# Tuning a helical minibinder against a DUF1905 domain-containing protein

The most distinctive residue at this site on the DUF1905 domain-containing protein was a loop proline, touched by all three helices of the 92-residue starting binder. The rest of the site included aromatic side chains on the target's strands and several arginines.

Target sequence: MQLTFSGPLIEWRGPAPYYFVAVPPEQAAQVREVARLLSYGWGVVPVRVQLGASVWTTSLFPRQGGYLVPVRAAIRRAEALHEGAEVTLSLGLGEAEPSQGT

Starting binder: DDDDEEEYSPEARAVNAAIWDLTEDFFEAFMRMLRAMGGESSEAAIRAARREMRRLHEETLRVIEAFRGRAPRVVRRMKRRARAWYRDLMAQ

All structures and outcomes here were predicted by a model, and none was measured. Each design was compared with the parent sequence, meaning the best binder up to that point.

## 1. W85M

The first design, W85M, came out far behind in the prediction. Binder Trp85, on helix 3, had rested against Gly14 and Pro15 of the target loop, and with methionine the binder could not be placed reliably. A flat indole probably covered that glycine-proline surface better than a flexible chain could.

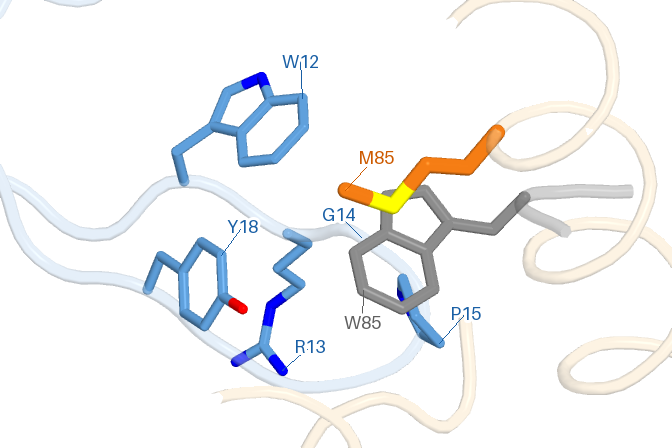
W85M beside target Trp12, Arg13, Gly14, Pro15 and Tyr18, with the old side chain gray, the new one orange and target residues blue. Only one of the repeated predictions is pictured each time, with dashes for its possible hydrogen bonds; the description keeps to bonds found in a majority of the models.

## 2. T23Y+E28N

T23Y+E28N also fell far behind. On helix 1, Thr23 had touched target Pro15 and Ala16 and hydrogen-bonded to the Ala16 backbone, while Glu28 had formed a salt bridge with target Arg72. No convincing complex emerged. Crowding by tyrosine or the lost charge could have been responsible.

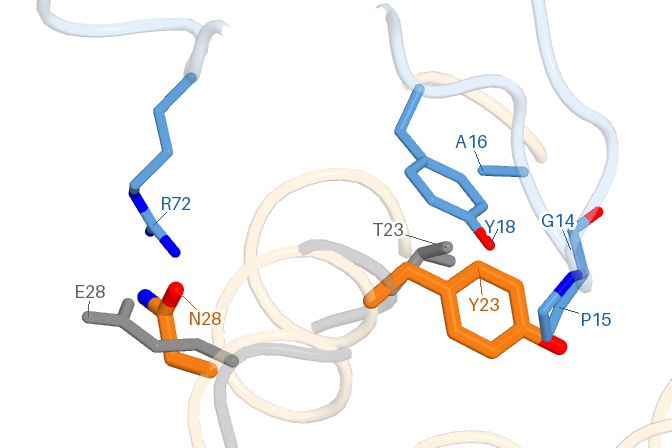
T23Y+E28N, overlaid on the parent's pose, near target Pro15, Ala16, Tyr18 and Arg72.

## 3. R81K+W85R

The prediction put R81K+W85R far behind the parent sequence. Both original residues had lain against target Gly14 and Pro15, with Arg81 also near the like charge of target Arg13. The variant's placement was uncertain. Lysine kept that positive charge and Arg85 added another in place of a ring, plausibly a poor match for this patch.

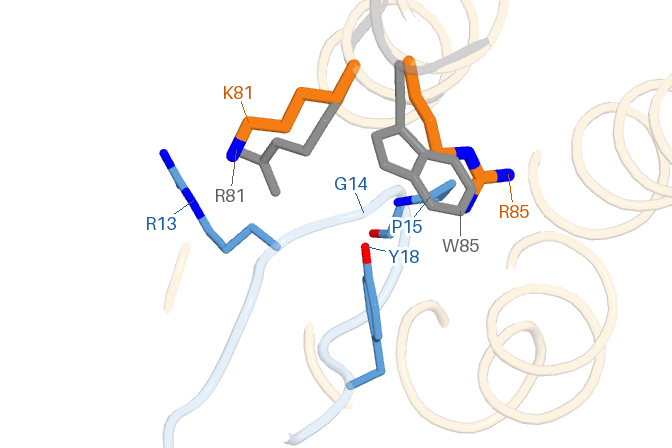
R81K+W85R, overlaid on the parent's pose, near target Arg13, Gly14, Pro15 and Tyr18.

## 4. E24D

E24D came out far ahead and became the parent sequence. Glu24, on helix 1, had contacted target Tyr18, Arg72 and Ala73 and paired with Arg76. The shorter aspartate kept only the Arg72 contact and a hydrogen bond to the Ala73 backbone.

Elsewhere, binder Met31 reached target Pro70, and Trp85 gained a hydrogen bond to target Tyr18. Removing a methylene may have let the binder settle into a better position, outweighing the lost salt bridge.

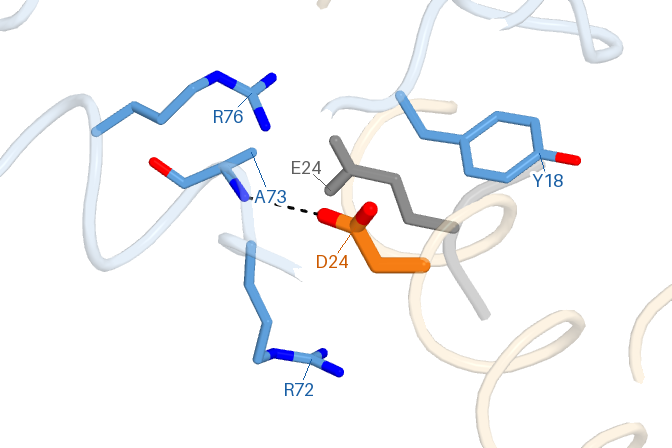
E24D beside target Tyr18, Arg72, Ala73 and Arg76.

## 5. W85L

W85L landed far behind the new parent sequence. Trp85 had been covering target Gly14, Pro15 and Tyr18 and hydrogen-bonding to that tyrosine. Leucine offered neither a broad ring nor a side-chain donor and gave no dependable binding mode, suggesting that hydrophobicity alone was insufficient.

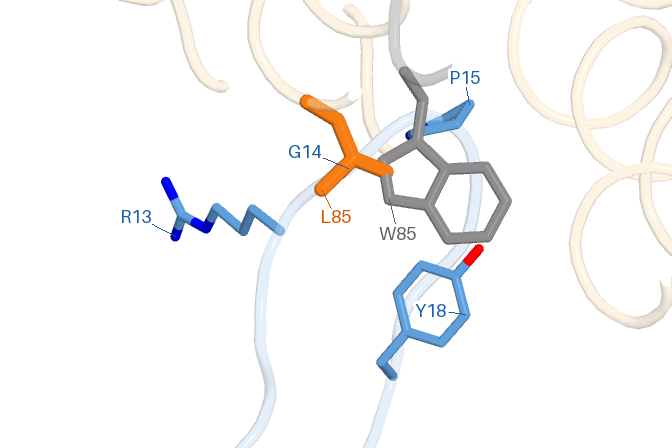
W85L beside target Arg13, Gly14, Pro15 and Tyr18.

## 6. W20F+W85M

With W20F+W85M, the design trailed by a wide margin. Binder Trp20 had touched target Ala16 and Ala73 from helix 1, while Trp85 had covered the proline loop and target Tyr18. The model found no secure arrangement. W85M had already been damaging alone, so little could be concluded about phenylalanine at binder position 20.

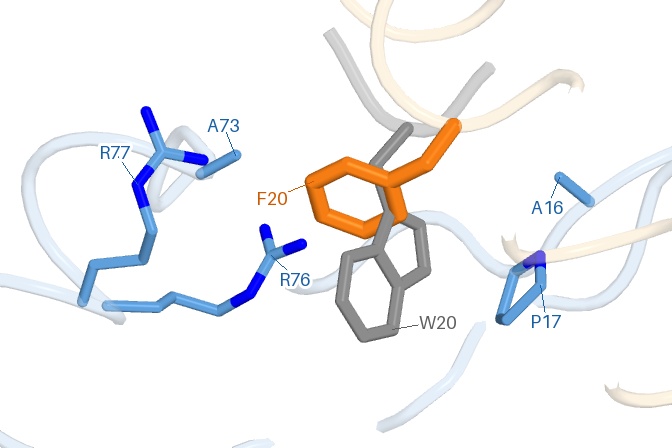
W20F beside target Ala16, Pro17, Ala73, Arg76 and Arg77.

## 7. T23Y+D24Y

T23Y+D24Y finished far behind in the prediction. Thr23 and Asp24 had hydrogen-bonded to the target backbone at Ala16 and Ala73, respectively, and the variant had no trustworthy pose. Adjacent tyrosines were probably too bulky for such a close approach, though their effects could not be separated.

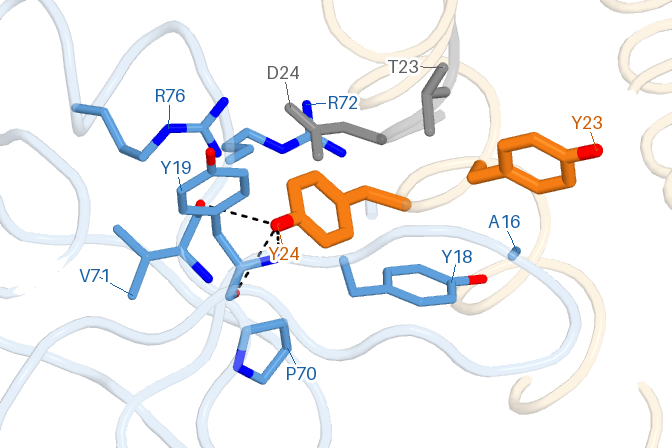
T23Y+D24Y beside target Ala16, Tyr18, Pro70, Arg72 and Arg76.

## 8. I19M

The single substitution I19M left the design far behind. Ile19, on helix 1, had fitted against target Pro15 and Ala16, whereas the methionine version could not be docked with confidence. Both side chains are nonpolar, so isoleucine's compact, branched shape may have been what mattered.

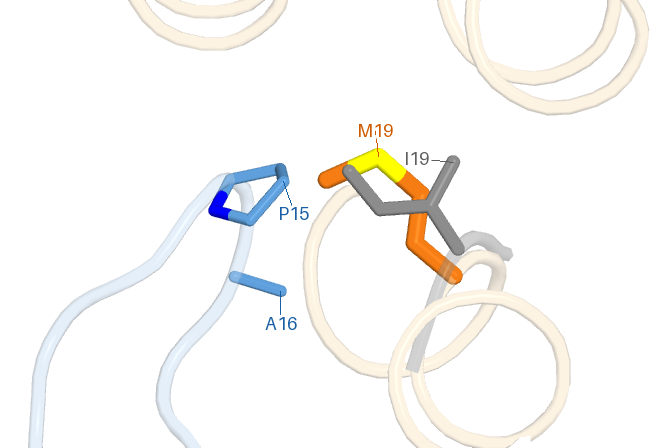
I19M beside target Pro15 and Ala16.

## 9. E7N+L56R

E7N+L56R came out far behind. Glu7, in a binder loop, had formed a salt bridge with target Arg13, which neutral asparagine only grazed. Position 56, on helix 2, made no lasting target contact as either residue.

Binder Phe27 gained a contact with target Pro70 while Met31 lost its own. Thr23 also stopped packing against target Ala16, and Asp25 lost its salt bridge to target Arg72. Either the missing charge pair or a disturbance of the helical bundle by Arg56 might have caused the drop.

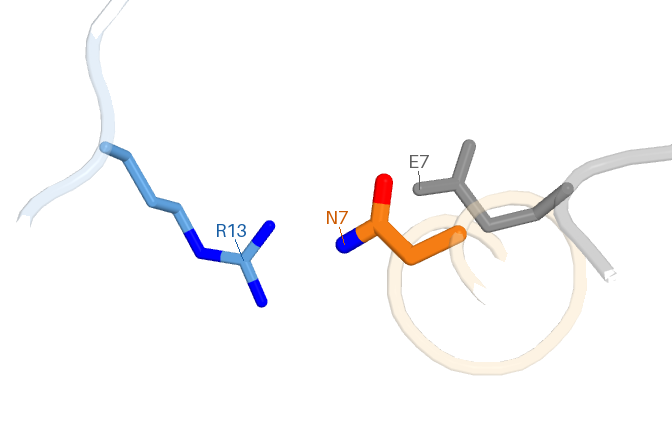
E7N beside target Arg13.

## 10. I19F+R35Y

The pair I19F+R35Y dropped a long way behind. Along helix 1, Ile19 had met target Pro15 and Ala16, and Arg35 had leaned on target Pro46. The new contacts were too uncertain to read. A strict shape requirement at position 19 would fit both this design and I19M, but Tyr35 could also have contributed.

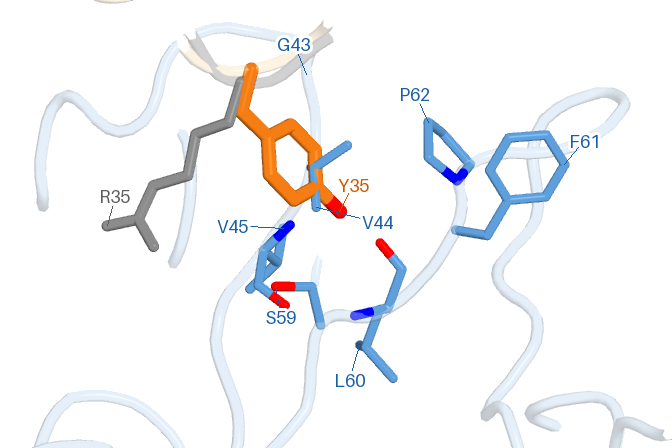
R35Y, overlaid on the parent's pose, near target Val44, Ser59, Phe61 and Pro62.

## 11. R81V

R81V came out about level with the parent sequence and was not kept. Arg81, on helix 3, had pressed against target Arg13 and Gly14, while valine only brushed Gly14 and Pro15. Relief from repulsion between the arginines may have offset the lost packing.

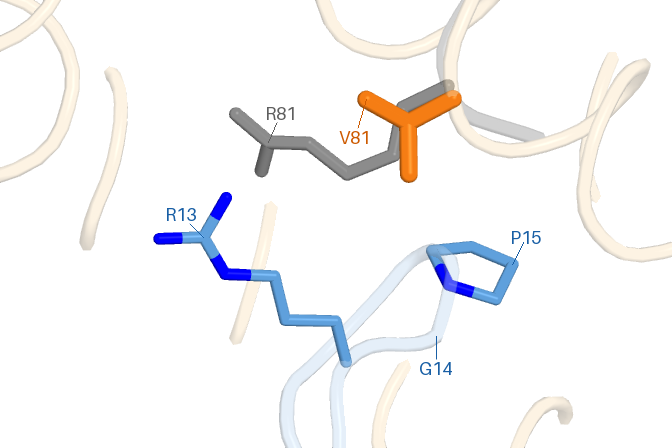
R81V beside target Arg13, Gly14 and Pro15.

## 12. F27I

The prediction placed F27I far behind. Phe27, on helix 1, had nestled among target Tyr18, Phe20 and Phe61, of which isoleucine reached only Tyr18. Binder Thr23 also lost contact with target Pro15, and Met31 with target Pro70. The phenyl ring apparently filled this aromatic patch in a way that helped seat the whole helix.

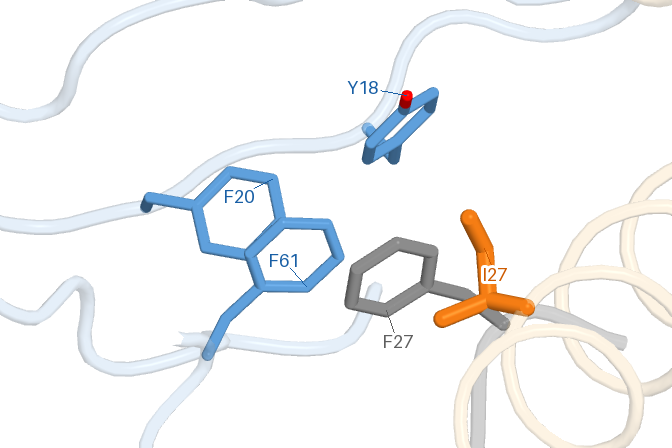
F27I beside target Tyr18, Phe20 and Phe61.

## 13. W85R

On its own, W85R fell far behind. It removed the indole that had met target Gly14, Pro15 and Tyr18, and no reliable complex remained. Arginine can donate hydrogen bonds, but it brought positive charge toward target Arg13. Taken with methionine and leucine, it pointed to the missing ring as the shared problem.

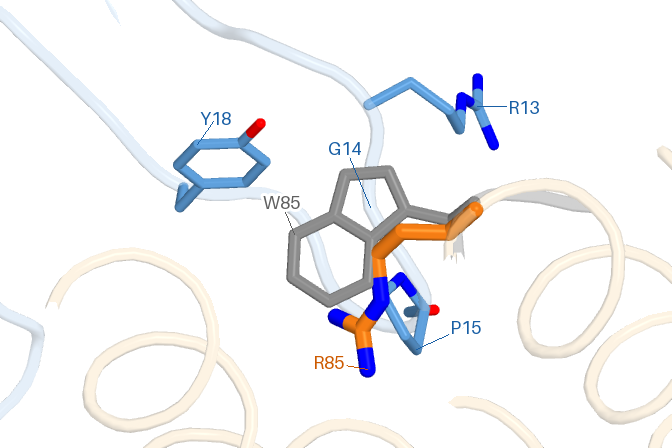
W85R, overlaid on the parent's pose, near target Arg13, Gly14, Pro15 and Tyr18.

## 14. M31L

M31L came out ahead and joined E24D in the parent sequence. Met31, on helix 1, had touched target Ser59 and Pro70. Leucine kept Ser59 and exchanged Pro70 for Phe61, the ring that binder Phe27 also met. A less flexible hydrophobic side chain may have sat more snugly on this strand surface.

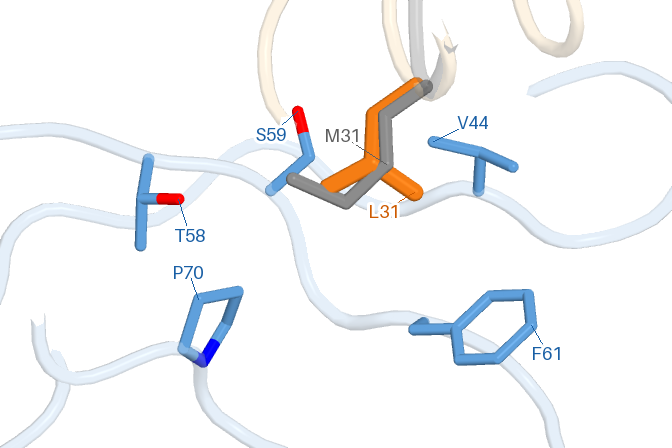
M31L beside target Val44, Thr58, Ser59, Phe61 and Pro70.

## 15. T23P

T23P sent the design far behind. Thr23 had contacted target Pro15, Ala16 and Tyr18 and hydrogen-bonded to the Ala16 backbone, and with proline the binder's position was unresolved. Proline lacks both the hydroxyl and a backbone NH, so it probably cost that bond and distorted helix 1.

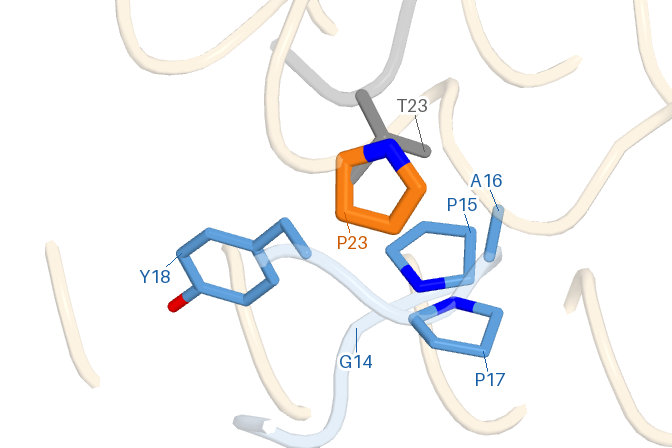
T23P, overlaid on the parent's pose, near target Gly14 through Tyr18.

## 16. W20E+I46V

W20E+I46V moved ahead in the prediction, and both substitutions were carried forward. Trp20 had lain against target Ala16 and Ala73. Glutamate kept the Ala73 contact and added salt bridges to Arg76 and Arg77 on the same target helix.

Binder position 46, on helix 2, had no persistent target contact before or after. Charge complementarity was the likelier explanation, but neither substitution was tested alone.

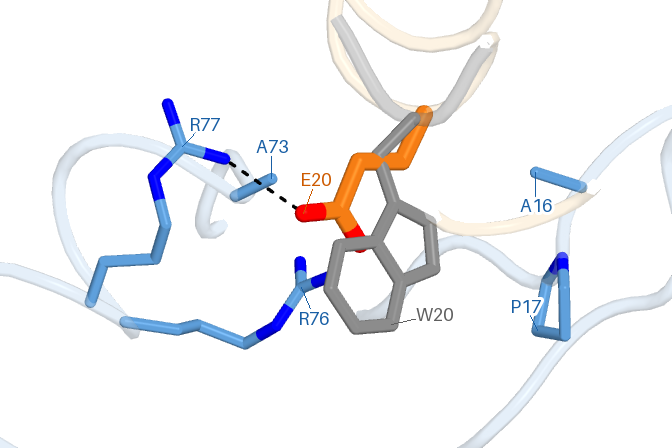
W20E beside target Ala16, Pro17, Ala73, Arg76 and Arg77.

## 17. D24W+F27Y

D24W+F27Y ended far behind the updated parent sequence. Asp24 had touched target Arg72 and bonded to the Ala73 backbone, while Phe27 had occupied the aromatic patch. The variant yielded no credible pose. Tryptophan may have been too large, or the tyrosine hydroxyl costly to bury.

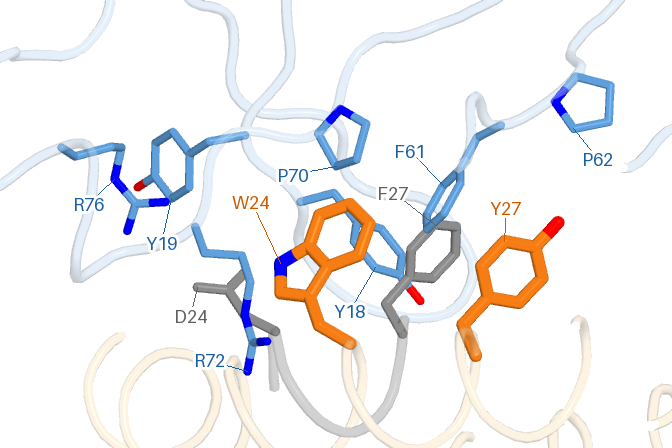
D24W+F27Y beside target Tyr18, Phe61, Pro70, Arg72 and Arg76.

## 18. N16F

N16F roughly tied with the parent sequence, which stayed unchanged. At this helix 1 position, asparagine and phenylalanine both rested on target Ala16 and Pro17. The ring found no new partner, suggesting a tolerant spot where extra hydrophobic surface added little.

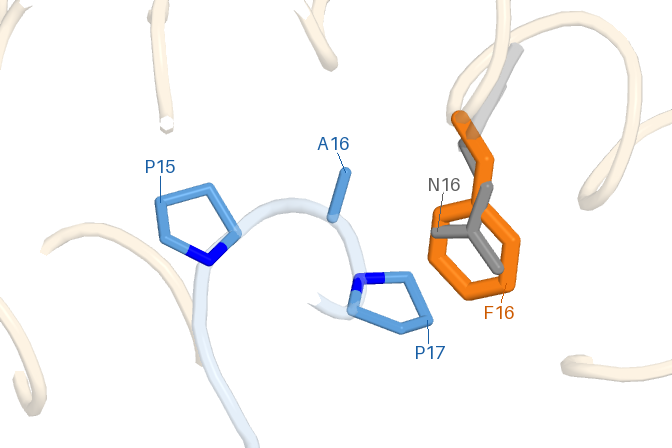
N16F beside target Pro15, Ala16 and Pro17.

## 19. T23M+G38R

T23M+G38R came out far behind. Met23 still touched target Pro15, Ala16 and Tyr18, but a backbone hydrogen bond with Tyr18 replaced the bond to Ala16. Further along helix 1, Gly38 had skimmed target Gly41 and Trp42, and arginine made similarly faint contact with Trp42 and Pro62.

Binder Trp85 gained target Trp12 and Arg13, while Ile19 and Thr60 lost target Pro15 and Arg81 lost target Gly14. The longer methionine may have shifted the binder on the loop, although Arg38 could not be ruled out.

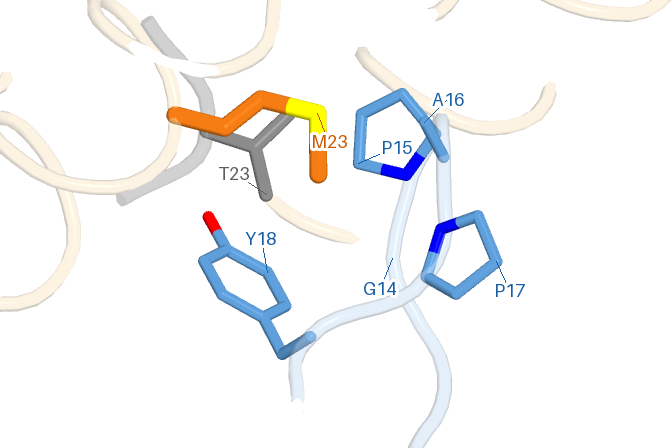
T23M beside target Gly14 through Tyr18.

## What the target asked of a binder

The best sequence overall was design 16, which carried W20E+E24D+M31L+I46V. It came out far ahead of the start, with a confidently predicted interface.

Final binder: DDDDEEEYSPEARAVNAAIEDLTDDFFEAFLRMLRAMGGESSEAAVRAARREMRRLHEETLRVIEAFRGRAPRVVRRMKRRARAWYRDLMAQ

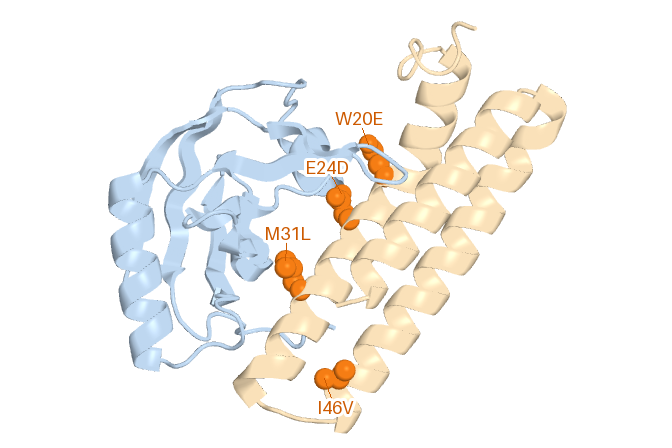
The whole final complex, with the target pale blue, the binder pale orange and side chains that differ from the start as orange spheres.

Around the target's Pro15 loop, the predictions favored tryptophan at binder position 85, branched isoleucine at 19 and small, hydrogen-bonding threonine at 23. On the strand surface around target Phe61, they favored phenylalanine at 27 and leucine at 31. Near target Arg72, Arg76 and Arg77 they favored acids: short aspartate at 24 and, less certainly because it arrived with Val46, glutamate at 20.

Binder positions 16 and 81 each tolerated a very different side chain. The predictions argued against replacing Trp85 or Ile19, removing the ring at 27 or putting proline at 23. Bulky residues at 23 and 24 also looked worth avoiding, though that evidence came only from paired substitutions.